# Reworking a nanobody against a Trichinella actin-1-like protein

The target is an actin-1-like protein from Trichinella.

Target sequence: MDPDSTRPVVIDNGSGVLKAGFAGDDAPISVFPSIIGRPRYQGVLIGMAEKSSYVGDEAQNMRGLLTLKYPIEHGIVTNWDDMELLWHHTFYNEMRVAPPFVCD

Starting nanobody, numbered sequentially rather than by an antibody scheme: QVQLQESGGGLVQAGGSLRLSCVASGRTLSGYHRVWFRQAPGKERKFVAAIYRDSPEYAESVKGRFTISRDNAKNTVHLQMNSLKPEDTAVYYCHSHTLRLNEQYWGKGTQVTVSS

Backbone model:
């Protein structure tokens, strides 16, 4: 990958709020709740395309229909699959950039 | 260890459809992000679509036209591309990763060419 084609991304993984932006910027470009929401049971979202999970603001706005989980509590990751989902939303929905990758 | 193999690319007229597939071997990738990127000649590689578990995400330029899906039993991810435009012409790369373990794998790419 050409390093000049990718700006470094900075993510602050807060227990309540996640902040994401680019290195060198004065402020994050995205700030949203660090939450994952899942429907309480199948078919709870009548008349809409139902997703298996919702992240951030969308989950917060629909919280009455969802079971909410916090991937980070008191600075500790509580569920790594939910953390991956939070990062998935961050990179591909909020930032709209690929995560930085290294060879293993 | 892990290898990704794309298929389904080719030449198609504008307005047409193609379905790309990416099969993985060497390890089950059900817990990984499954991602499609594309790279047009002389351009940077760009995100197209990603799926983690059942949660798809799309680049704005393809939303509503492309659909990503996965079949964990076959260790395969698909990209259904409808209403294709000449600007969709690119090499499409399959990618799979997990950020927790800093693991990533790339396919070799499949050419998609959309003629006007």
């Amino acid at each position: 990958m050409d390093p000049d084609s990718t700006r470094p991304v900075v993510i602050d993984n807060g227990s309540g709020v996640l902040k994401a932006g680019f290195a060198g910027d004065d402020a994050p470009i995205s700030v949203f709740p660090s939450i994952i929401g899942r429907p309480r049971y199948q078919g709870v979202l009548i008349g809409m395309a139902e997703k298996s999970s919702y992240v951030g603001d969308e989950a917060q706005n629909m919280r009455g229909l969802l079971t909410l989980k916090y991937p980070i509590e008191h600075g500790i990751v509580t569920n790594w699959d939910d953390m991956e989902l939070l990062w998935h939303h961050t990179f591909y929905n909020e930032m709209r950039v690929a995560p930085p990758f290294v060879c293993d | 260890q892990v290898q990704l193999q794309e298929s389904g690319g080719g030449l198609v007229q504008a307005g047409g459809s193609l379905r790309l597939s990416c099969v993985a071997s060497g390890r089950t990738l059900s817990g990984y992000h499954r991602v499609w990127f594309r790279q047009a000649p002389g351009k940077e590689r760009k995100f197209v679509a990603a799926i983690y578990r059942d949660s798809p995400e799309y680049a704005e330029s393809v939303k509503g036209r492309f659909t990503i899906s996965r079949d964990n039993a076959k260790n395969t991810v698909h990209l259904q591309m409808n209403s294709l435009k000449p600007e969709d012409t690119a090499v499409y790369y399959c990618h799979s990763h997990t950020l927790r373990l800093n693991e990533q794998y790339w396919g070799k790419g499949t050419q998609v060419t959309v003629s006007s």

All structures here are models, and every effect on binding is an estimate not yet tested by experiment.

## 1. Y52F and R100H

The nanobody's Y52, in CDR2, hydrogen-bonds to target D81 and rests against E84, L85 and H88. Its R100, in CDR3, touches target W80 and makes a backbone hydrogen bond to E84.

With both mutations in place, predicted binding is stronger than for the starting design, so this variant becomes the baseline. F52 loses the hydrogen bond but still touches all those residues. H100 keeps the old contacts, reaches target W87 and adds a hydrogen bond to E84. That closer fit may outweigh small losses at binder V35 and E57, though neither mutation is tested alone.

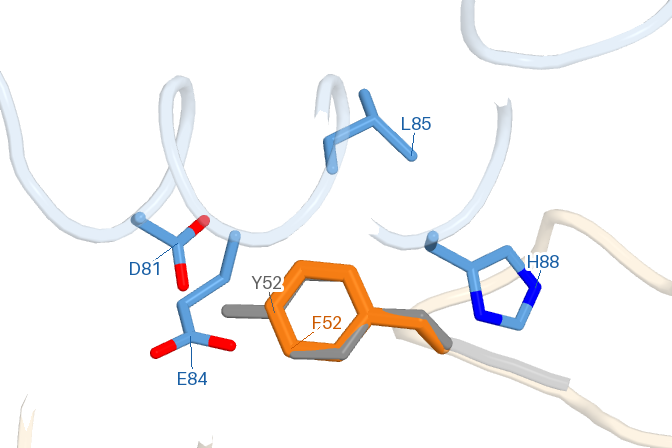
Y52F beside target D81, E84, L85 and H88, with the old side chain gray, the new one orange and target residues blue. Here and below, any dashes link polar atoms that lie close in one sampled model; only those that persist from model to model count as bonds in the text.

## 2. V35T, I51V and D54Q

Binder V35, in CDR1, only grazes target Y92. In CDR2, I51 grazes target H88, and D54 lies against target S52.

Against the baseline, the predicted advantage goes to the existing design. The new side chains make essentially the same contacts, so the interface does not explain the loss.

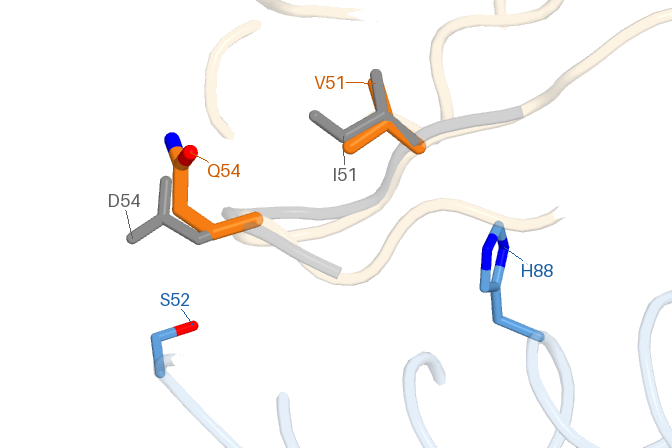
D54Q and I51V with target S52 and H88.

## 3. A50Q and S55D

Binder A50 sits against target Y92. Further along CDR2, S55 hydrogen-bonds to target S53 and, through the backbone, to H88.

The prediction for this pair is a major setback, and the model cannot place the nanobody reliably. Glutamine may be too long for alanine's space, or aspartate may bring an unwelcome charge to an already acidic surface.

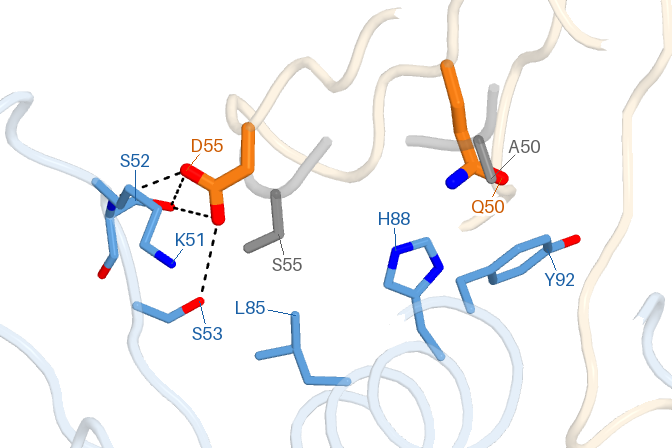
S55D and A50Q near target S53, L85, H88 and Y92.

## 4. E57T and N102F

Binder E57, in CDR2, contacts target Y92 and hydrogen-bonds to N93. N102, in CDR3, just brushes target F101.

In the model, this variant looks like a much worse binder than the baseline. T57 keeps Y92 but loses N93, probably because it is shorter, and F102 finds no lasting partner. Binder R53 gains a backbone partner in target D81, but S55 loses its bond to target S53, and binder E44 approaches the similarly charged target D2.

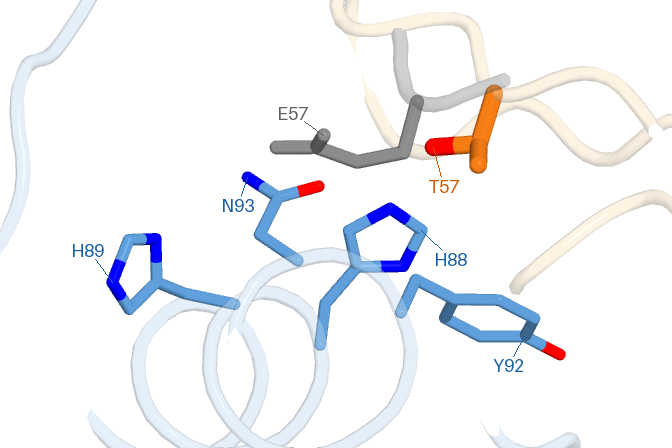
E57T with target H88, Y92 and N93.

## 5. I51N, F52T and S55T

All three lie in CDR2. I51 skims target H88, F52 covers target D81, E84, L85 and H88, and S55 bonds to target S53 and H88.

With these mutations, binding is predicted to be far weaker than for the baseline. No dependable complex emerges. Threonine is unlikely to cover what the ring did, and a polar residue at 51 could unsettle the nanobody's own fold.

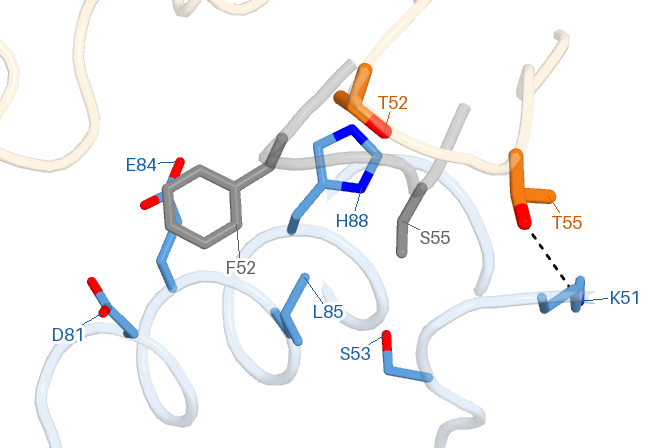
F52T and S55T among target S53, D81, E84, L85 and H88.

## 6. D54N, S55W and L99A

Binder D54 touches target S52, and S55 bonds to target S53 and H88. L99, in CDR3, nestles among target W87, F91, P99 and F101, with a backbone hydrogen bond to E84.

The computed comparison favors the baseline by a wide margin. W55 spreads over target S53, Y54, V55, L85 and H88 but loses the S53 hydrogen bond. N54 drifts from target S52, and A99 no longer reaches F91 or P99. Extra contact at 55 may not make up for a partly emptied hydrophobic pocket.

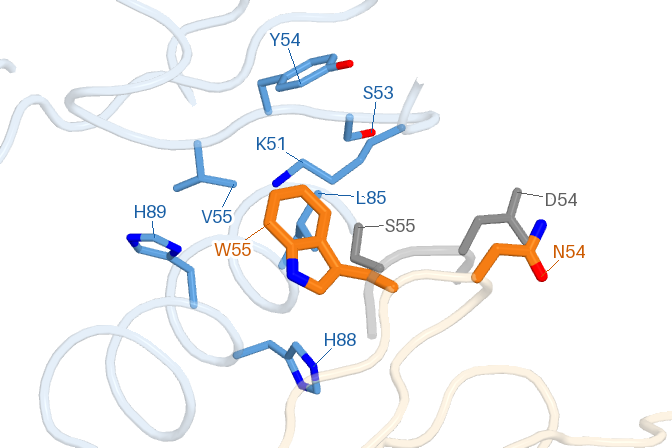
S55W and D54N near target S53, Y54, V55, L85 and H88.

## 7. H33M, T98I and H100R

Binder H33, in CDR1, lies against target E84 and H88 and hydrogen-bonds to both. T98 and H100 also bond to E84, and H100 touches target W80 and W87.

This set is a large predicted setback, with no trustworthy binding arrangement. Arginine at 100 was compatible with the starting complex, so suspicion falls more on methionine and isoleucine, which could leave the E84 carboxylate short of partners.

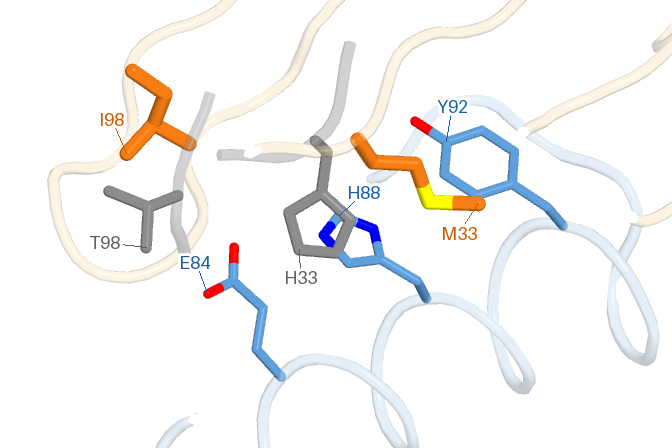
H33M and T98I with target E84, H88 and Y92.

## 8. H33K, H100K and Q104R

Both binder histidines hydrogen-bond to target E84. Q104, in CDR3, touches target F101 and bonds to its backbone.

The variant looks like a far poorer binder than the baseline in the prediction, and its placement is uncertain. Lysine might seem a natural match for glutamate, but a flexible chain may not replace histidine's flat ring and directed hydrogen bonds.

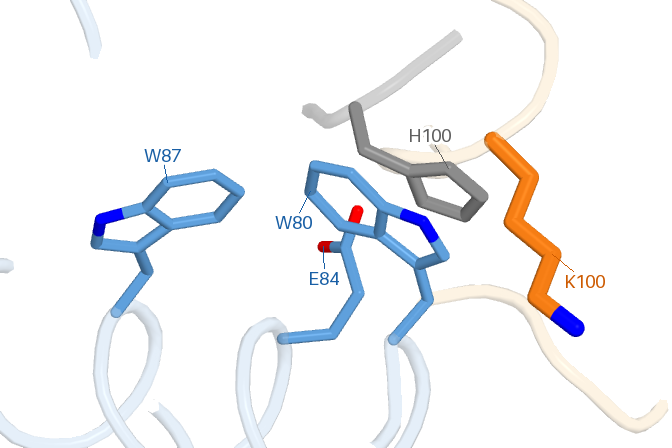
H100K, overlaid on the baseline's pose, with target W80, E84 and W87.

## 9. D54N, E57R and L99Y

Binder D54 meets target S52, E57 meets target Y92 and N93, and L99 occupies the pocket lined by target W87, F91, P99 and F101.

With this trio in place, expected binding is much weaker than for the baseline. The model settles on no convincing complex. The charge reversal at 57 or a hydroxyl pushed into the greasy pocket could be responsible.

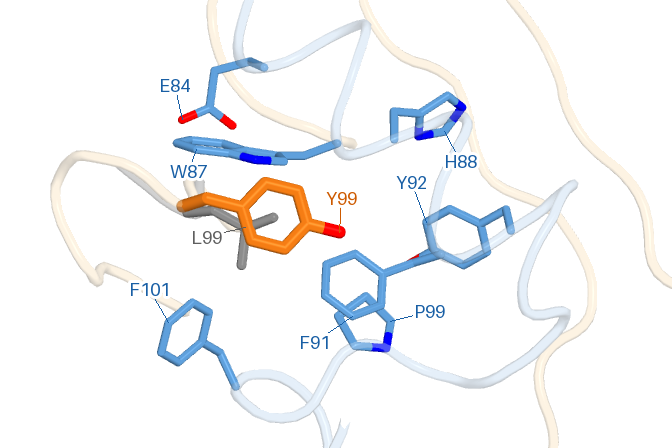
L99Y among target W87, F91, P99 and F101.

## 10. A50V, L99G and H100F

Binder A50 faces target Y92, L99 fills the hydrophobic pocket, and H100 spans target W80, E84 and W87.

Set against the baseline, the variant is at a heavy predicted disadvantage, and its docking is unreliable. Glycine would leave the pocket empty and loosen CDR3, while phenylalanine offers no side-chain hydrogen bond. Valine could also crowd Y92.

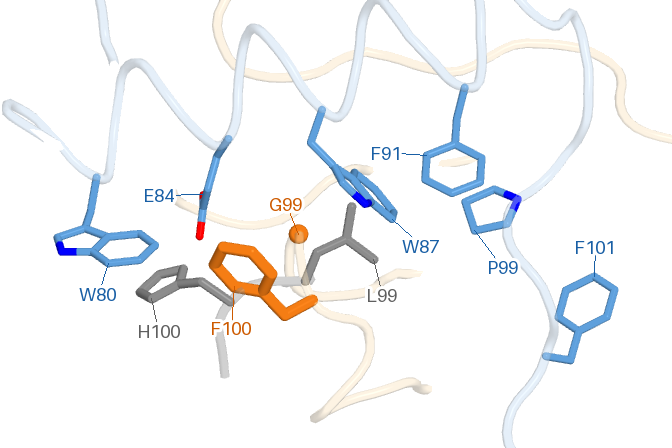
L99G and H100F with target W80, E84, W87, F91 and F101.

## 11. F52Y, A59L and H95K

Binder F52 covers target D81, E84, L85 and H88. A59, in CDR2, lightly touches target R96, and H95, in CDR3, contacts target V102.

The prediction amounts to a neutral change, and the baseline stays. Y52 regains its hydrogen bond to target D81, L59 makes no consistent contact, and K95 shifts to target F101. Unless opposing effects cancel, either ring seems acceptable at 52.

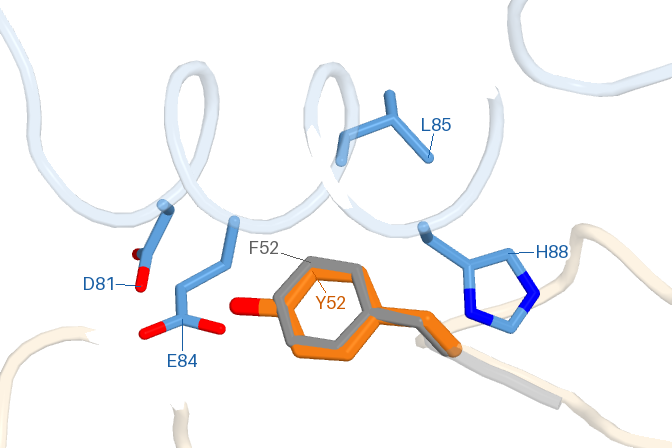
F52Y with target D81, E84, L85 and H88.

## 12. S55H, L99F and N102R

Binder S55 bonds to target S53 and H88, L99 sits in the hydrophobic pocket, and N102 hardly reaches target F101.

The modelled variant looks like a better binder than the baseline and replaces it, with all three mutations carried forward. H55 keeps serine's bonds, adds one to the target S53 backbone and touches L85. F99 retains the pocket and also leans on target E84, while R102 lies along target F101.

Binder D54 gains a bond to the target S52 backbone, although H100 loses W87 and keeps only its backbone bond to E84. The added contacts plausibly outweigh those losses.

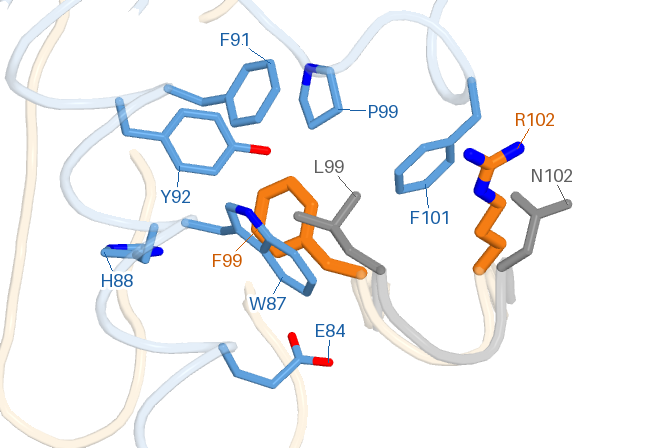
L99F and N102R with target E84, W87, F91, P99 and F101.

## 13. I51P, F52W and F99L

Binder I51 brushes target H88, F52 rests on target E84, L85 and H88, and F99 fills the pocket.

With these changes, computed binding falls far below the baseline's, and no reliable pose appears. Leucine fitted at 99 earlier, so the likelier causes are proline distorting the start of CDR2 or tryptophan being too bulky at 52.

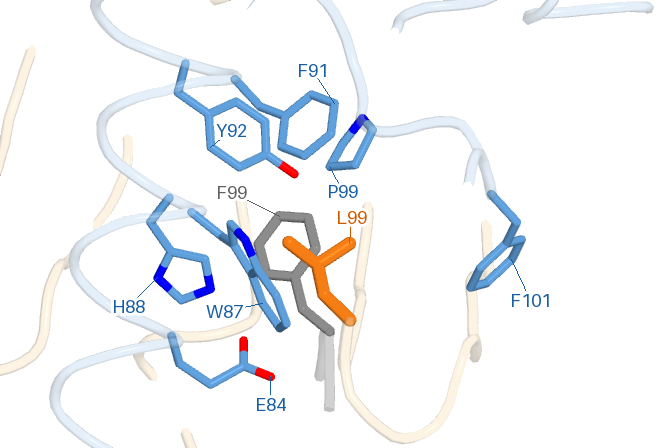
F99L among target W87, F91, P99 and F101.

## 14. A50E, T98I and F99Y

Binder A50 contacts target Y92, T98 now only skims target E84 and F101, and F99 occupies the pocket.

The predicted advantage lies overwhelmingly with the baseline, and the variant's position on the target is unresolved. Glutamate may bury a charge against Y92. Tyrosine at 99 and isoleucine at 98 each appear in a poor variant again, though never alone.

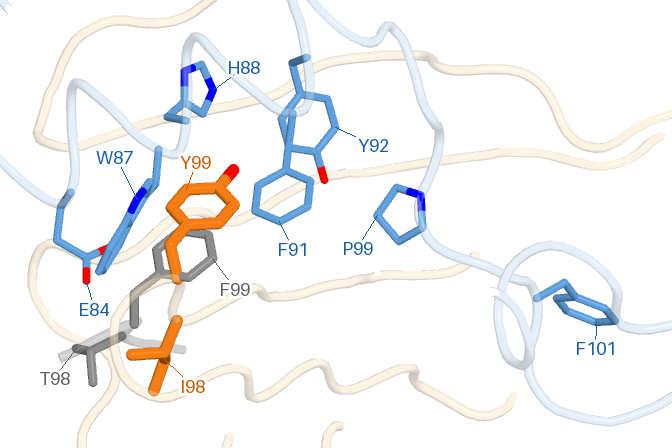
F99Y and T98I with target E84, W87, F91 and F101.

## 15. T98K, F99I and Q104G

In CDR3, T98 skims target E84 and F101, F99 fills the pocket, and Q104 hydrogen-bonds to the target F101 backbone.

The predicted verdict is an improvement, and the variant becomes the new baseline. I99 keeps target W87, F91, P99 and F101 and the backbone bond to E84. K98 remains peripheral, and G104 gives up glutamine's bond.

The gains appear elsewhere: binder H100 recovers its extra hydrogen bond to target E84, E57 touches target H88, and H97 presses against target Y92. The mutations may together let CDR3 seat more comfortably.

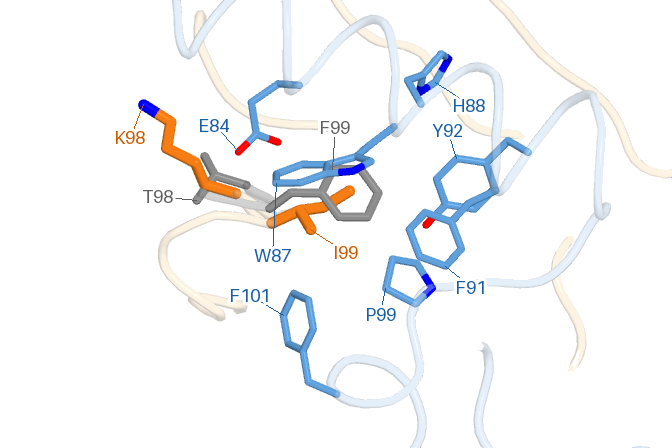
F99I and T98K with target E84, W87, F91, P99 and F101.

## 16. H55S, I99L and R102N

These mutations restore starting residues. Binder H55 bonds to target S53 and H88 and touches L85, I99 holds the pocket, and R102 lies on target F101.

The variant is predicted to be a much worse binder than the baseline. S55 keeps only the backbone bond to H88, and N102 pulls away from F101. L99 makes the same contacts as isoleucine, which suggests that the loss comes mainly from 55 and 102.

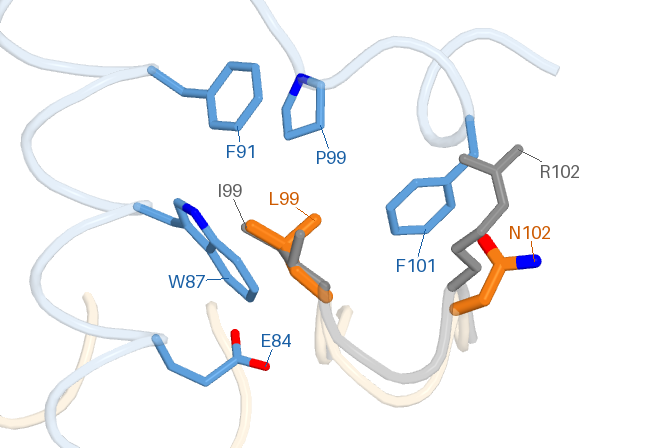
I99L and R102N with target W87, F91, P99 and F101.

## 17. I51F and I99N

Binder I51 makes a glancing contact with target H88, while I99 sits among target W87, F91, P99 and F101.

With this pair in place, predicted binding is far weaker than for the baseline, and the complex cannot be modelled with confidence. Asparagine is close to isoleucine in size, but its amide is probably ill suited to nonpolar surroundings. Phenylalanine might also strain the fold at 51.

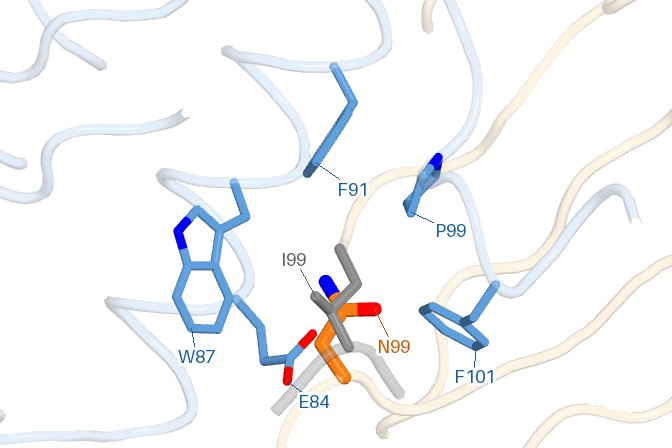
I99N, overlaid on the baseline's pose, with target W87, F91, P99 and F101.

## 18. H33F and K98S

Binder H33 hydrogen-bonds to target E84 and H88, whereas K98 only grazes target E84 and F101.

The computed comparison strongly favors the baseline, and the variant finds no credible pose. Phenylalanine keeps a ring but cannot make histidine's hydrogen bonds. Since K98 contributes little direct contact, H33F is the likelier cause.

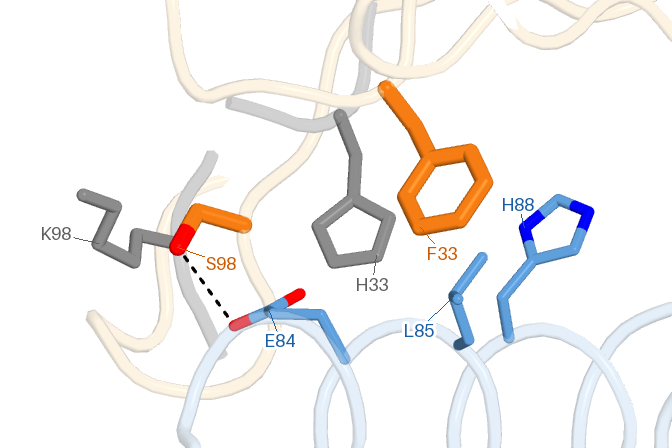
H33F and K98S with target E84, L85 and H88.

## What this target wants from a binder

The best design is variant 15, which carries Y52F, S55H, T98K, L99I, R100H, N102R and Q104G. It is predicted to bind far better than the start, with a confidently modelled interface.

Final sequence: QVQLQESGGGLVQAGGSLRLSCVASGRTLSGYHRVWFRQAPGKERKFVAAIFRDHPEYAESVKGRFTISRDNAKNTVHLQMNSLKPEDTAVYYCHSHKIHLREGYWGKGTQVTVSS

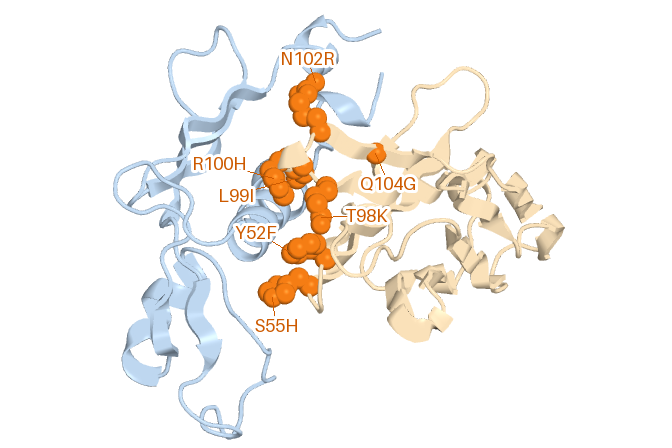
The final complex, with the target pale blue, the binder pale orange and side chains that differ from the start as orange spheres.

The predictions favor a substantial nonpolar side chain at binder position 99, facing target W87, F91, P99 and F101. Isoleucine, leucine and phenylalanine all fit, while tiny or polar replacements appear only in much poorer variants.

Around target E84 and H88, they favor rings that can hydrogen-bond: histidine at binder positions 33, 55 and 100. Position 52 takes phenylalanine or tyrosine. Target Y92 is met by a small A50, along with binder V35, F47, H97 and E57, which also reaches target N93.

At the edges, the favored design lays R102 against target F101. It also keeps salt bridges from binder R53 to target D81 and D82, and from binder E60 to target R96, although those binder residues are never varied.

The predictions argue against replacing H33, enlarging A50, or changing I51 or E57. Because every variant combines mutations, these cautions reflect recurring patterns rather than isolated effects.